Antibody Fv edits against the atnA carrier domain

The target was the carrier domain of nonribosomal peptide synthetase atnA from Emericella nidulans.

Target sequence: EPVTETEKAVASLWSQVLKIPYESFGLNDNFFRLGGDSISAMKLSAAARSTGMSLTVAKIFGHPTLEAMSQIAVELS

Starting Fv, numbered sequentially along each chain: VH: DVQLQESGPGLVKPSQSLSLTCTVTGYSITSLGLKNWIRQFPGNKLEWMGYIGFQGSISYNPSLKSRISITRDTSKNQFFLQLNSVTTEDTATYYCAILPAPFSYWGQGTLVTVSA VL: DIVLTQSPTIMSVSPGEKVTLTCSASSSVNTYYLYWYQQKPGSSPKVWIYSTSNLASGVPARFSGSGSGTSYSLTISSMEAEDAASYFCLQEDQKPFTFGGGTKLELK

Predicted complex (target, then binder):
């Protein structure tokens, strides 16, 4: 379950982009196993940037679990 | 139920500072989203003034950069606008807004008139 | 700054007619960061279409959005009385974020 503010932020973006309930997944879940694909990864990257977070498509593919993705997501400068 | 409410003086004299508070309920200002100030002039033109991010990073419209300050108080779940050295051309309805998400949240707006 | 131009400033349309509102950008805008807002008198703007073509929650299916690059549009397939409002485009691709000047859509 998300604990840090960054984990909660990334989880809410996953819920939005994948159209799944926020409470239906946790830190060990994989974006692509929950129905993500390259198109939704681009949407996730765009949604993150729009809300003030840097999360590139390359980073999404390289860090597909909620926990790992949250560790590399940073506030957009 | 997310609500944003602008508060502050509705009348400000030229050369003084305009100060507004956005009080947010039902949503934490440390959560994702850009906490923006946007103003709408007579004649309906909208201008983005700036934002404070979910971890406190700042971005200002360059047209206002020498006069604007946006800050926050996370313990009160509030963020603030200060605009210095106002003129009558700063007369507008001021909105606070949390943007963008699949939902945008806007306050109802507060008219600030700059008049001697 | 990216300038968004919306013309005409006022458009009068009869019930049932198709409406197309345009937003022209001075330079290319990434489609993910182009938005449309609806505003009725006395109310704050509401997001209507996000990321060029996605309808916000509660927006009737008669609305659609399209575009790319410098040319974007909002279409209403059949004008209804409740669609009378001002519509603004917004770009968040490059800072400063900028709004179009708006089109006031009136029922004829």
């Amino acid at each position: 379950e998300p604990v840090t503010e960054t984990e909660k932020a990334v989880a809410s973006l996953w819920s939005q982009v994948l159209k799944i309930p926020y409470e239906s997944f946790g830190l060990n879940d994989n974006f692509f196993r929950l129905g993500g694909d390259s198109i939704s990864a681009m949407k996730l990257s765009a949604a993150a940037r729009s809300t003030g977070m840097s999360l590139t498509v390359a980073k999404i593919f390289g860090h597909p679990t909620l926990e790992a993705m949250s560790q590399i997501a940073v506030e957009l400068s | 139920d997310v609500q944003l409410q602008e508060s502050g003086p509705g009348l400000v004299k030229p050369s003084q500072s305009l100060s507004l508070t956005c009080t947010v309920t039902g949503y934490s200002i440390t959560s994702l989203g850009l906490k923006n100030w946007i103003r709408q002039f007579p004649g309906n033109k909208l201008e983005w003034m700036g934002y404070i991010g979910f971890q406190g990073s700042i971005s200002y419209n360059p047209s206002l950069k020498s006069r604007i300050s946006i800050t926050r108080d996370t313990s009160k779940n509030q963020f603030f606008l200060q605009l210095n050295s106002v003129t009558t051309e700063d007369t507008a309805t001021y909105y606070c807004a949390i943007l963008p998400a699949p939902f945008s949240y806007w306050g109802q707006g507060t008219l600030v008139t700059v008049s001697a | 700054d990216i300038v968004l131009t919306q013309s005409p400033t006022i458009m009068s349309v009869s019930p049932g007619e198709k409406v197309t509102l345009t937003c022209s950008a001075s330079s290319s805008v990434n489609t993910y960061y182009l938005y449309w807002y609806q505003q009725k008198p006395g109310s704050s703007p509401k997001v209507w279409i996000y990321s060029t073509s996605n309808l916000a929650s509660g927006v009737p299916a008669r609305f659609s959005g399209s575009g790319s690059g410098t040319s974007y549009s909002l279409t209403i397939s059949s004008m209804e009385a409740e669609d009378a409002a001002s519509y603004f485009c917004l770009q968040e691709d490059q800072k400063p974020f900028t709004f179009g000047g708006g089109t006031k859509l009136e029922l004829k």

All structures and binding changes here were predicted by computer, with nothing measured in a lab.

1. Light Y33G gave a large loss in predicted affinity against the parent sequence (the best design so far, here the starting Fv). The CDR-L1 tyrosine had rested against A46 and R49 on a target helix, and the mutant could not be placed reliably. Glycine probably gave up that packing and loosened the loop.

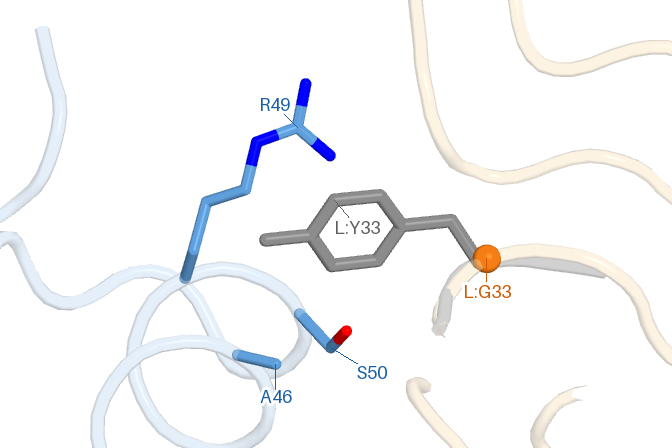
Light Y33G overlaid on the parent's pose near target A46, R49 and S50, with the old side chain gray, the new one orange and target residues blue. Only one of the repeated predictions is pictured each time, with dashes for its possible hydrogen bonds; the discussion ignores those that don't recur across predictions.

2. With heavy Q55R/S57G/P102E, modelled binding was far weaker than in the parent sequence. In CDR-H2, Q55 and S57 had hydrogen bonded to target E75, while P102 in CDR-H3 had leaned on target Q16. No dependable pose emerged. Adding glycine and removing proline may have made both loops too flexible, but the edits were not tested separately.

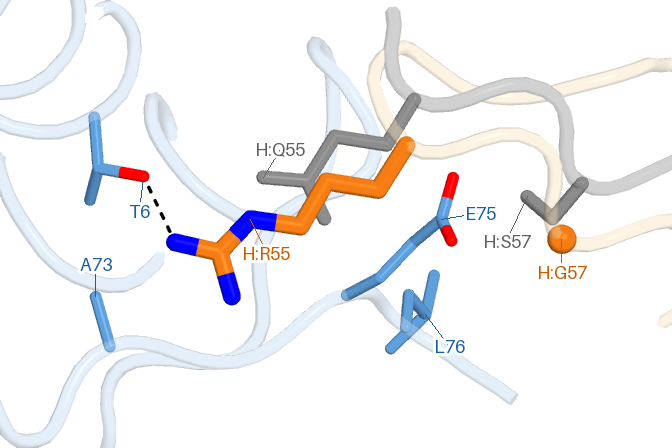
Heavy Q55R/S57G with target T6, A73, E75 and L76.

3. The prediction for heavy L32Y suggested much poorer binding. This CDR-H1 leucine had sat against a largely nonpolar patch of target A9, L13, T51 and M53, and the mutant's placement was uncertain. Tyrosine's hydroxyl, or its extra length, may have suited that patch badly.

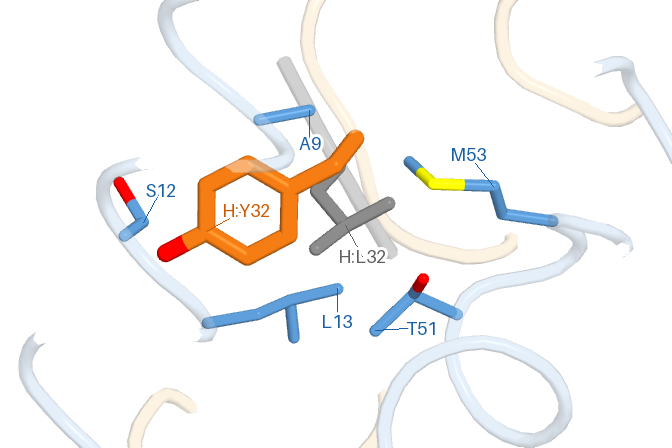
Heavy L32Y with target A9, S12, L13, T51 and M53.

4. Heavy Q55K/S57A/A101Y came out as an upgrade to predicted binding. K55 and A57 kept their packing and backbone hydrogen bonds with target E75, so the serine's side-chain bond appeared dispensable. In CDR-H3, A101 had only grazed target T51, whereas Y101 packed against target A47. The larger ring and a positive charge near E75 could both have helped. All three edits were carried forward.

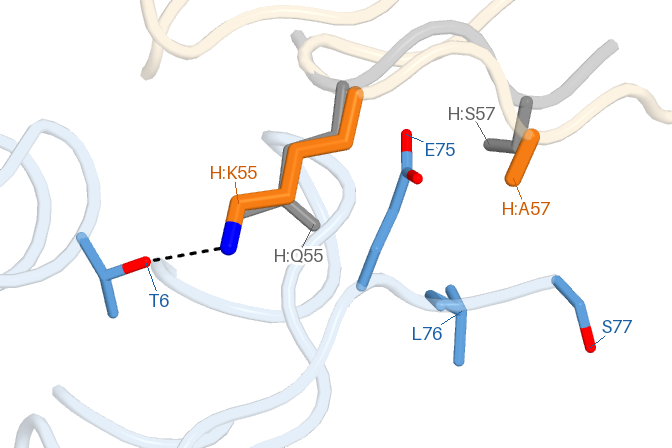
Heavy Q55K/S57A with target T6, E75, L76 and S77.

5. After heavy F54S, predicted affinity was far lower. The CDR-H2 ring had covered target G52, M53 and E75, and its backbone had bonded to E75. With serine there was no trustworthy pose, suggesting that this parent sequence relied on the ring's packing.

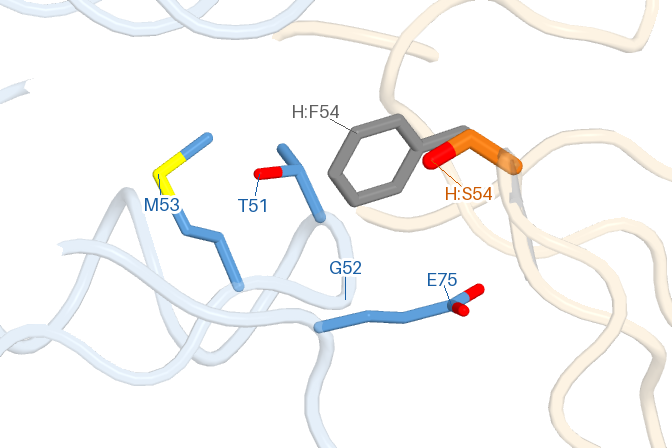
Heavy F54S overlaid on the parent's pose near target T51, G52, M53 and E75.

6. Heavy G33K/F54Y with light Y32P produced a steep predicted loss. Heavy G33 had made a backbone-to-backbone hydrogen bond with target T51, heavy F54 had lain against target E75, and light Y32 had packed on target K43 and A46. The complex could not be modelled with confidence. Lysine may have crowded the close backbone approach, though either other edit could have been responsible.

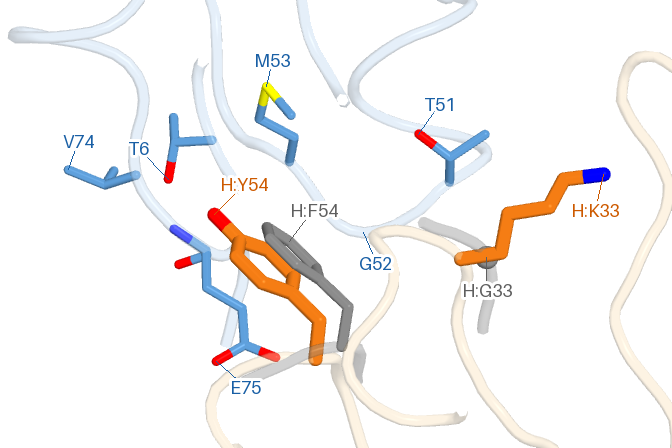
Heavy G33K/F54Y overlaid on the parent's pose near target T51, G52, M53 and E75.

7. With heavy L32F/P100Y and light E92S, modelled binding was stronger than in the parent sequence. Heavy F32 kept the leucine's contacts with target A9 and M53 and also reached T6. Heavy Y100 packed on target A9 and T51, where proline had merely brushed T51. Light S92, in CDR-L3, preserved the backbone bond to target R49.

Heavy Y101 also gained a backbone bond to target T51, while heavy L34 lost its packing on T51 and heavy F54 its packing on target M53. Fuller aromatic coverage of the helix around A9 plausibly explained the gain, though no edit was isolated. All three were kept.

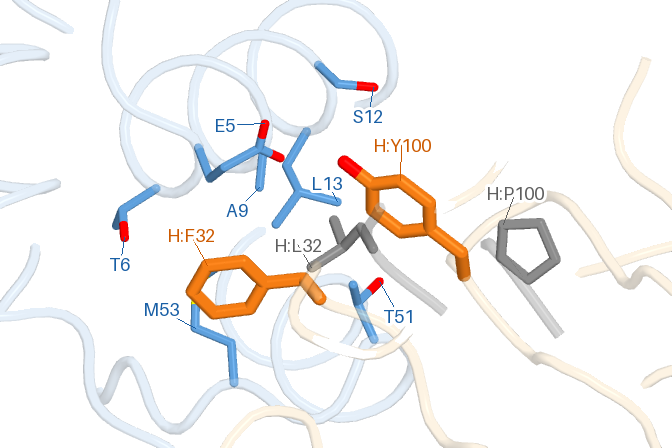
Heavy L32F/P100Y with target T6, A9, L13, T51 and M53.

8. The prediction for heavy G53R/F54Y pointed to poorer binding. G53 had scarcely met target E75, whereas R53 packed on target L76 and S77 and bonded to their backbone. Y54 bonded to the backbone of E75 but lost the phenylalanine's packing on target V74. Meanwhile, the backbone bonds from heavy residues 54 through 57 to E75 disappeared. The new contacts apparently did not repay that disruption of CDR-H2.

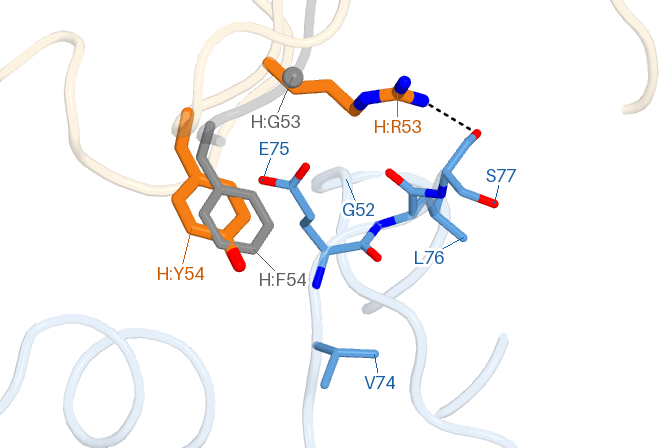
Heavy G53R/F54Y with target V74, E75, L76 and S77.

9. Heavy G33L/F54P with light Y32R amounted to a major downgrade in predicted binding, with no reliable pose. Leucine added bulk where heavy G33 had met the backbone of target T51. Proline lacks the amide hydrogen that heavy F54 could offer target E75. Arginine put a positive charge where light Y32 had packed on target M42, K43 and A46. Any of these could have hurt.

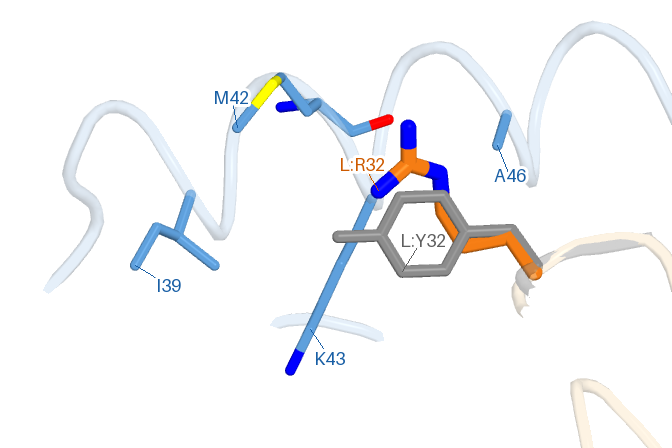
Light Y32R overlaid on the parent's pose near target I39, M42, K43 and A46.

10. After heavy G33K with light Y33V, expected affinity was much lower and the binding position was unresolved. The edits removed the glycine bonded to target T51 and the ring against target A46 and R49. Every mutant with a side chain at heavy 33 had fared badly, consistent with a tight space, but each had carried other edits.

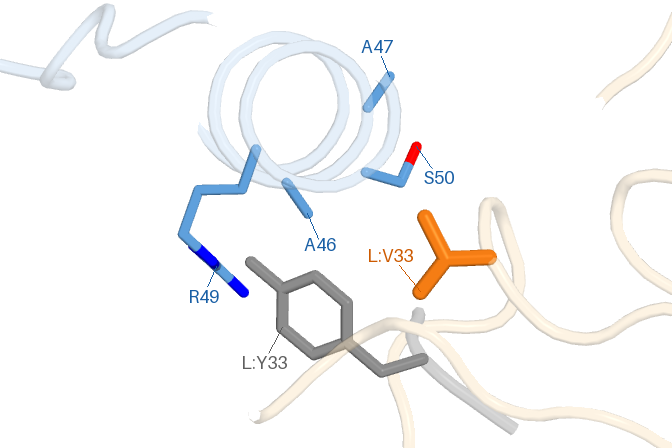
Light Y33V with target A46, A47, R49 and S50.

11. Light N54D gave a gain in predicted affinity. The CDR-L2 asparagine had no consistent target contact, and aspartate only just reached K19 in a target loop. Because charges attract without close packing, a carboxylate near that lysine was a plausible explanation. The edit joined the parent sequence.

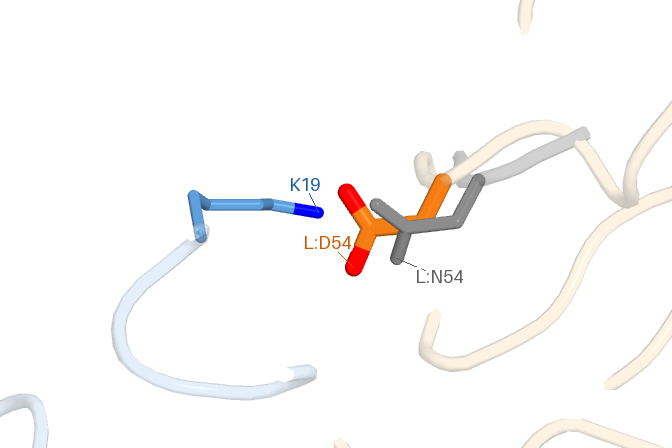
Light N54D with target K19.

12. With heavy K55Q/Y101A/F103H, computed binding was much weaker than in the parent sequence. Q55 kept the lysine's contacts with target E75. Y101, however, had packed on target L13, A47 and S50 and bonded through its backbone to T51, while A101 only grazed target Q16. H103 lost the phenylalanine's faint contact with Q16.

Heavy F32 also shifted from target T6 and M53 toward T51, and light Y35 lost its bond to target S50. Removing the ring that spanned the target's helices was the likeliest cause, though this was not tested alone.

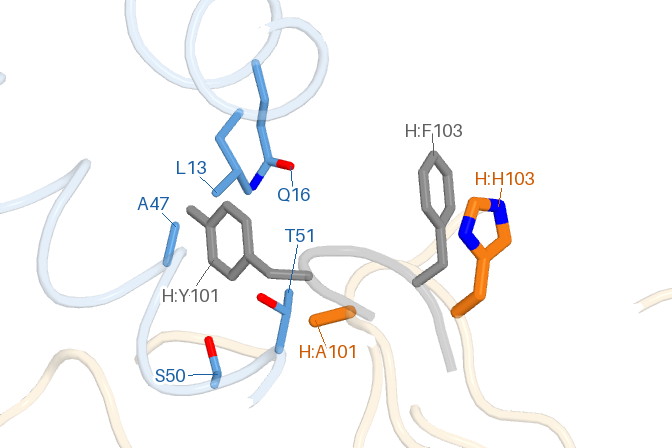
Heavy Y101A/F103H with target L13, Q16, A47, S50 and T51.

13. The prediction for heavy F32S with light Y33F/Y35E suggested far poorer binding. Heavy S32 made only glancing contacts in place of firm packing on target T6, A9 and M53. Light E35 lost the tyrosine's bond to target S50, while light F33 still packed on target A46 and R49. The backbone bonds from heavy Y101 to target T51 and light S92 to target R49 also vanished. The contacts implicated F32S and Y35E more than Y33F.

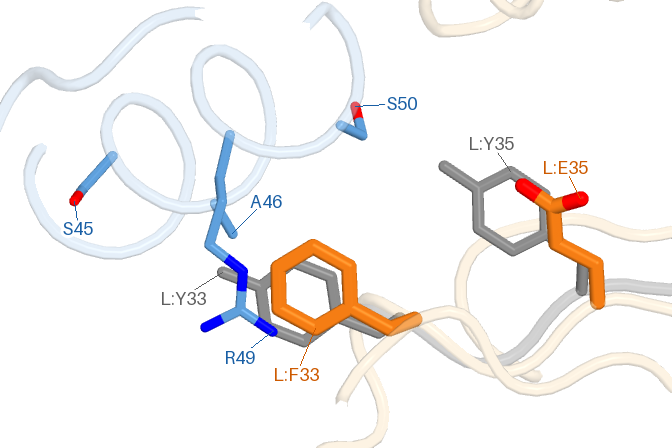
Light Y33F/Y35E with target S45, A46, R49 and S50.

14. Heavy L99A counted as an upgrade to predicted binding and was carried forward. Both leucine and alanine at this CDR-H3 position only skimmed target S50 and T51, so the contacts did not explain the gain. A smaller side chain may have let the loop settle more easily.

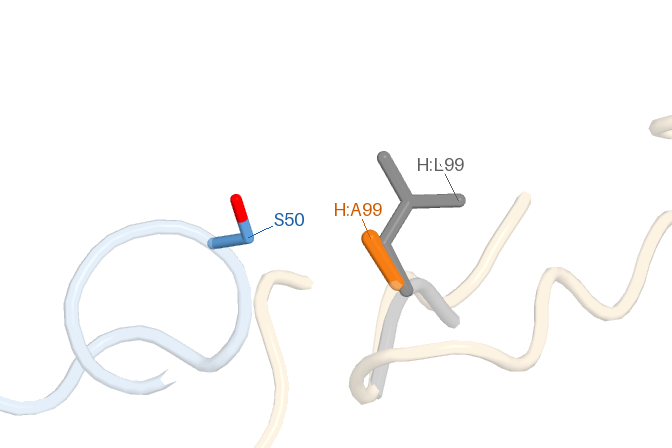
Heavy L99A with target S50.

15. After heavy F54L/Y100H/Y101V, predicted affinity was sharply lower. L54 retained the contacts with target E75, but heavy G56 and A57 lost their backbone bonds to it. H100 only brushed target T51, where tyrosine had packed. V101 kept target Q16 but gave up L13, A47, S50 and the bond to T51. New contacts from heavy S31 and F32 did not compensate, probably because the smaller CDR-H3 side chains left too much helical surface uncovered.

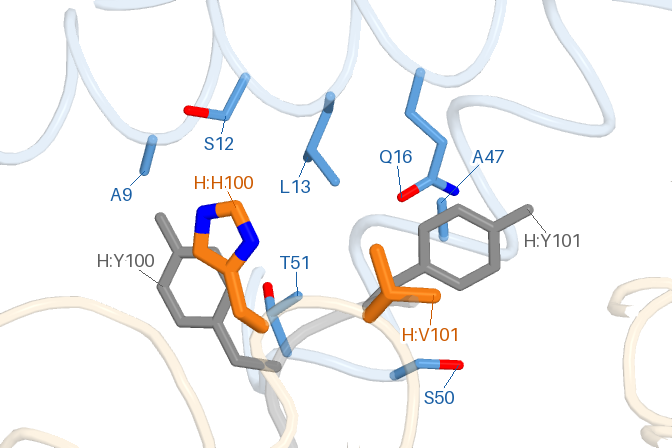
Heavy Y100H/Y101V with target A9, L13, Q16, A47, S50 and T51.

16. Heavy F54S/F103Y brought a predicted gain, and both edits were kept. S54 held the backbone bond to target E75 without the ring's packing, and Y103 turned a faint contact with target Q16 into a hydrogen bond. Heavy F32 spread onto target G52 and V74, and heavy S31 bonded to target E5. Heavy A57's packing on E75 and light Y35's bond to target S50 were lost.

F54S had fared badly in mutant 5, when heavy 32 was still leucine. Here F32 may have covered the surface vacated by F54, although the separate contribution of F103Y remained unknown.

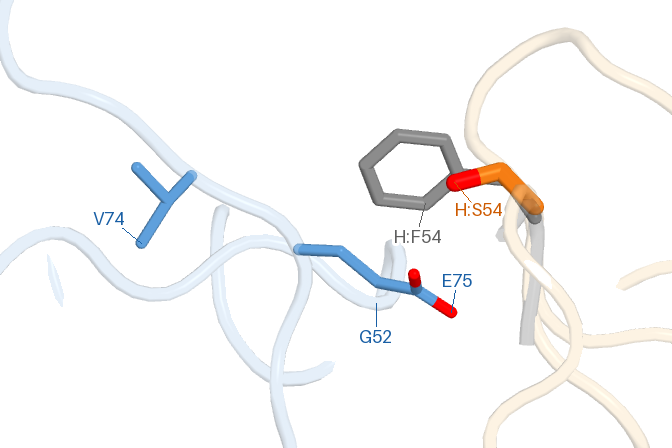
Heavy F54S with target G52, V74 and E75.

17. With heavy S54F/K55R/A99L, modelled binding was far weaker than in the parent sequence. F54 packed on target E75 again, R55 matched the lysine's contacts, and L99 still only skimmed target S50 and T51. Heavy A57 and light Y35 regained their contacts, but heavy F32 withdrew from target G52 and V74, and heavy S31 lost target E5. The two rings may have competed for space, and A99L undid an earlier gain. The contacts did not fully explain so large a drop.

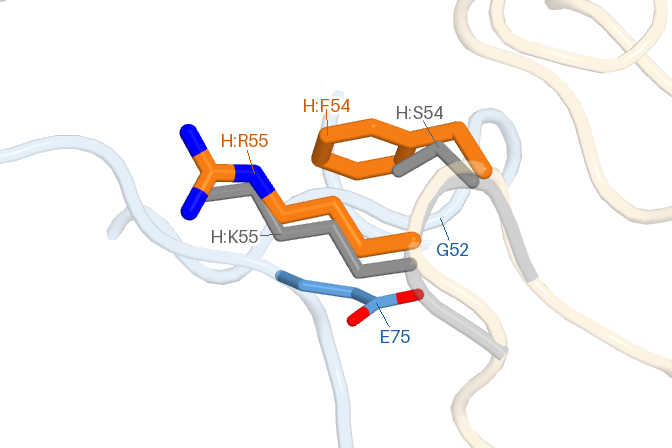
Heavy S54F/K55R with target G52 and E75.

Mutant 16 was the overall best, with a confidently modelled interface and much better predicted binding than the start. It carried heavy L32F/F54S/Q55K/S57A/L99A/P100Y/A101Y/F103Y and light N54D/E92S.

Final sequence: VH: DVQLQESGPGLVKPSQSLSLTCTVTGYSITSFGLKNWIRQFPGNKLEWMGYIGSKGAISYNPSLKSRISITRDTSKNQFFLQLNSVTTEDTATYYCAIAYYPYSYWGQGTLVTVSA VL: DIVLTQSPTIMSVSPGEKVTLTCSASSSVNTYYLYWYQQKPGSSPKVWIYSTSDLASGVPARFSGSGSGTSYSLTISSMEAEDAASYFCLQSDQKPFTFGGGTKLELK

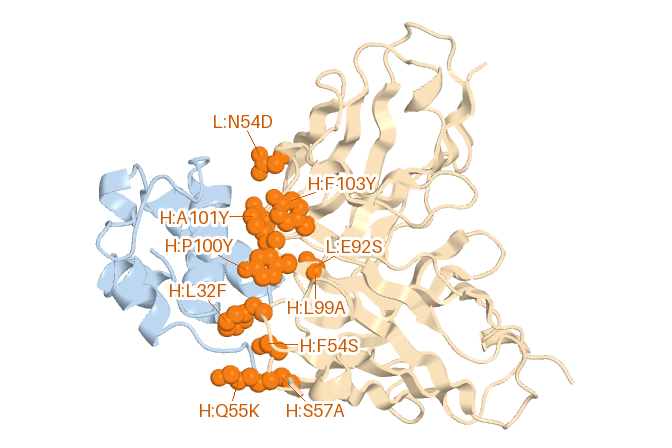
The final complex, with the target pale blue, the binder pale orange and side chains that differed from the start as orange spheres.

For this target, the predictions favored an aromatic core on the heavy chain: F32 against target T6, A9, G52, M53 and V74, Y100 on A9 and T51, and Y101 across L13, Q16, A47 and S50. Heavy P102 and Y103 added packing and a hydrogen bond at target Q16. Backbone bonds tied heavy G33 and Y101 to target T51, and heavy S54, K55 and A57 to target E75. Alanine was preferred to leucine at heavy 99, while serine at heavy 54 was favored only in a design that already had F32.

On the light chain, the predictions favored rings at 32 and 33 along the target helix from M42 to R49, with backbone bonds from 92 and 93 to R49. They also favored a negative charge at light 54, where aspartate formed salt bridges with target K19 and K43 in the final model.

The clearest edits to avoid were light Y33G and heavy L32Y, each predicted to be very damaging alone. Combined edits also argued, less directly, against adding a side chain at heavy 33, shrinking heavy F32, Y100 or Y101, or disturbing the CDR-H2 backbone around target E75.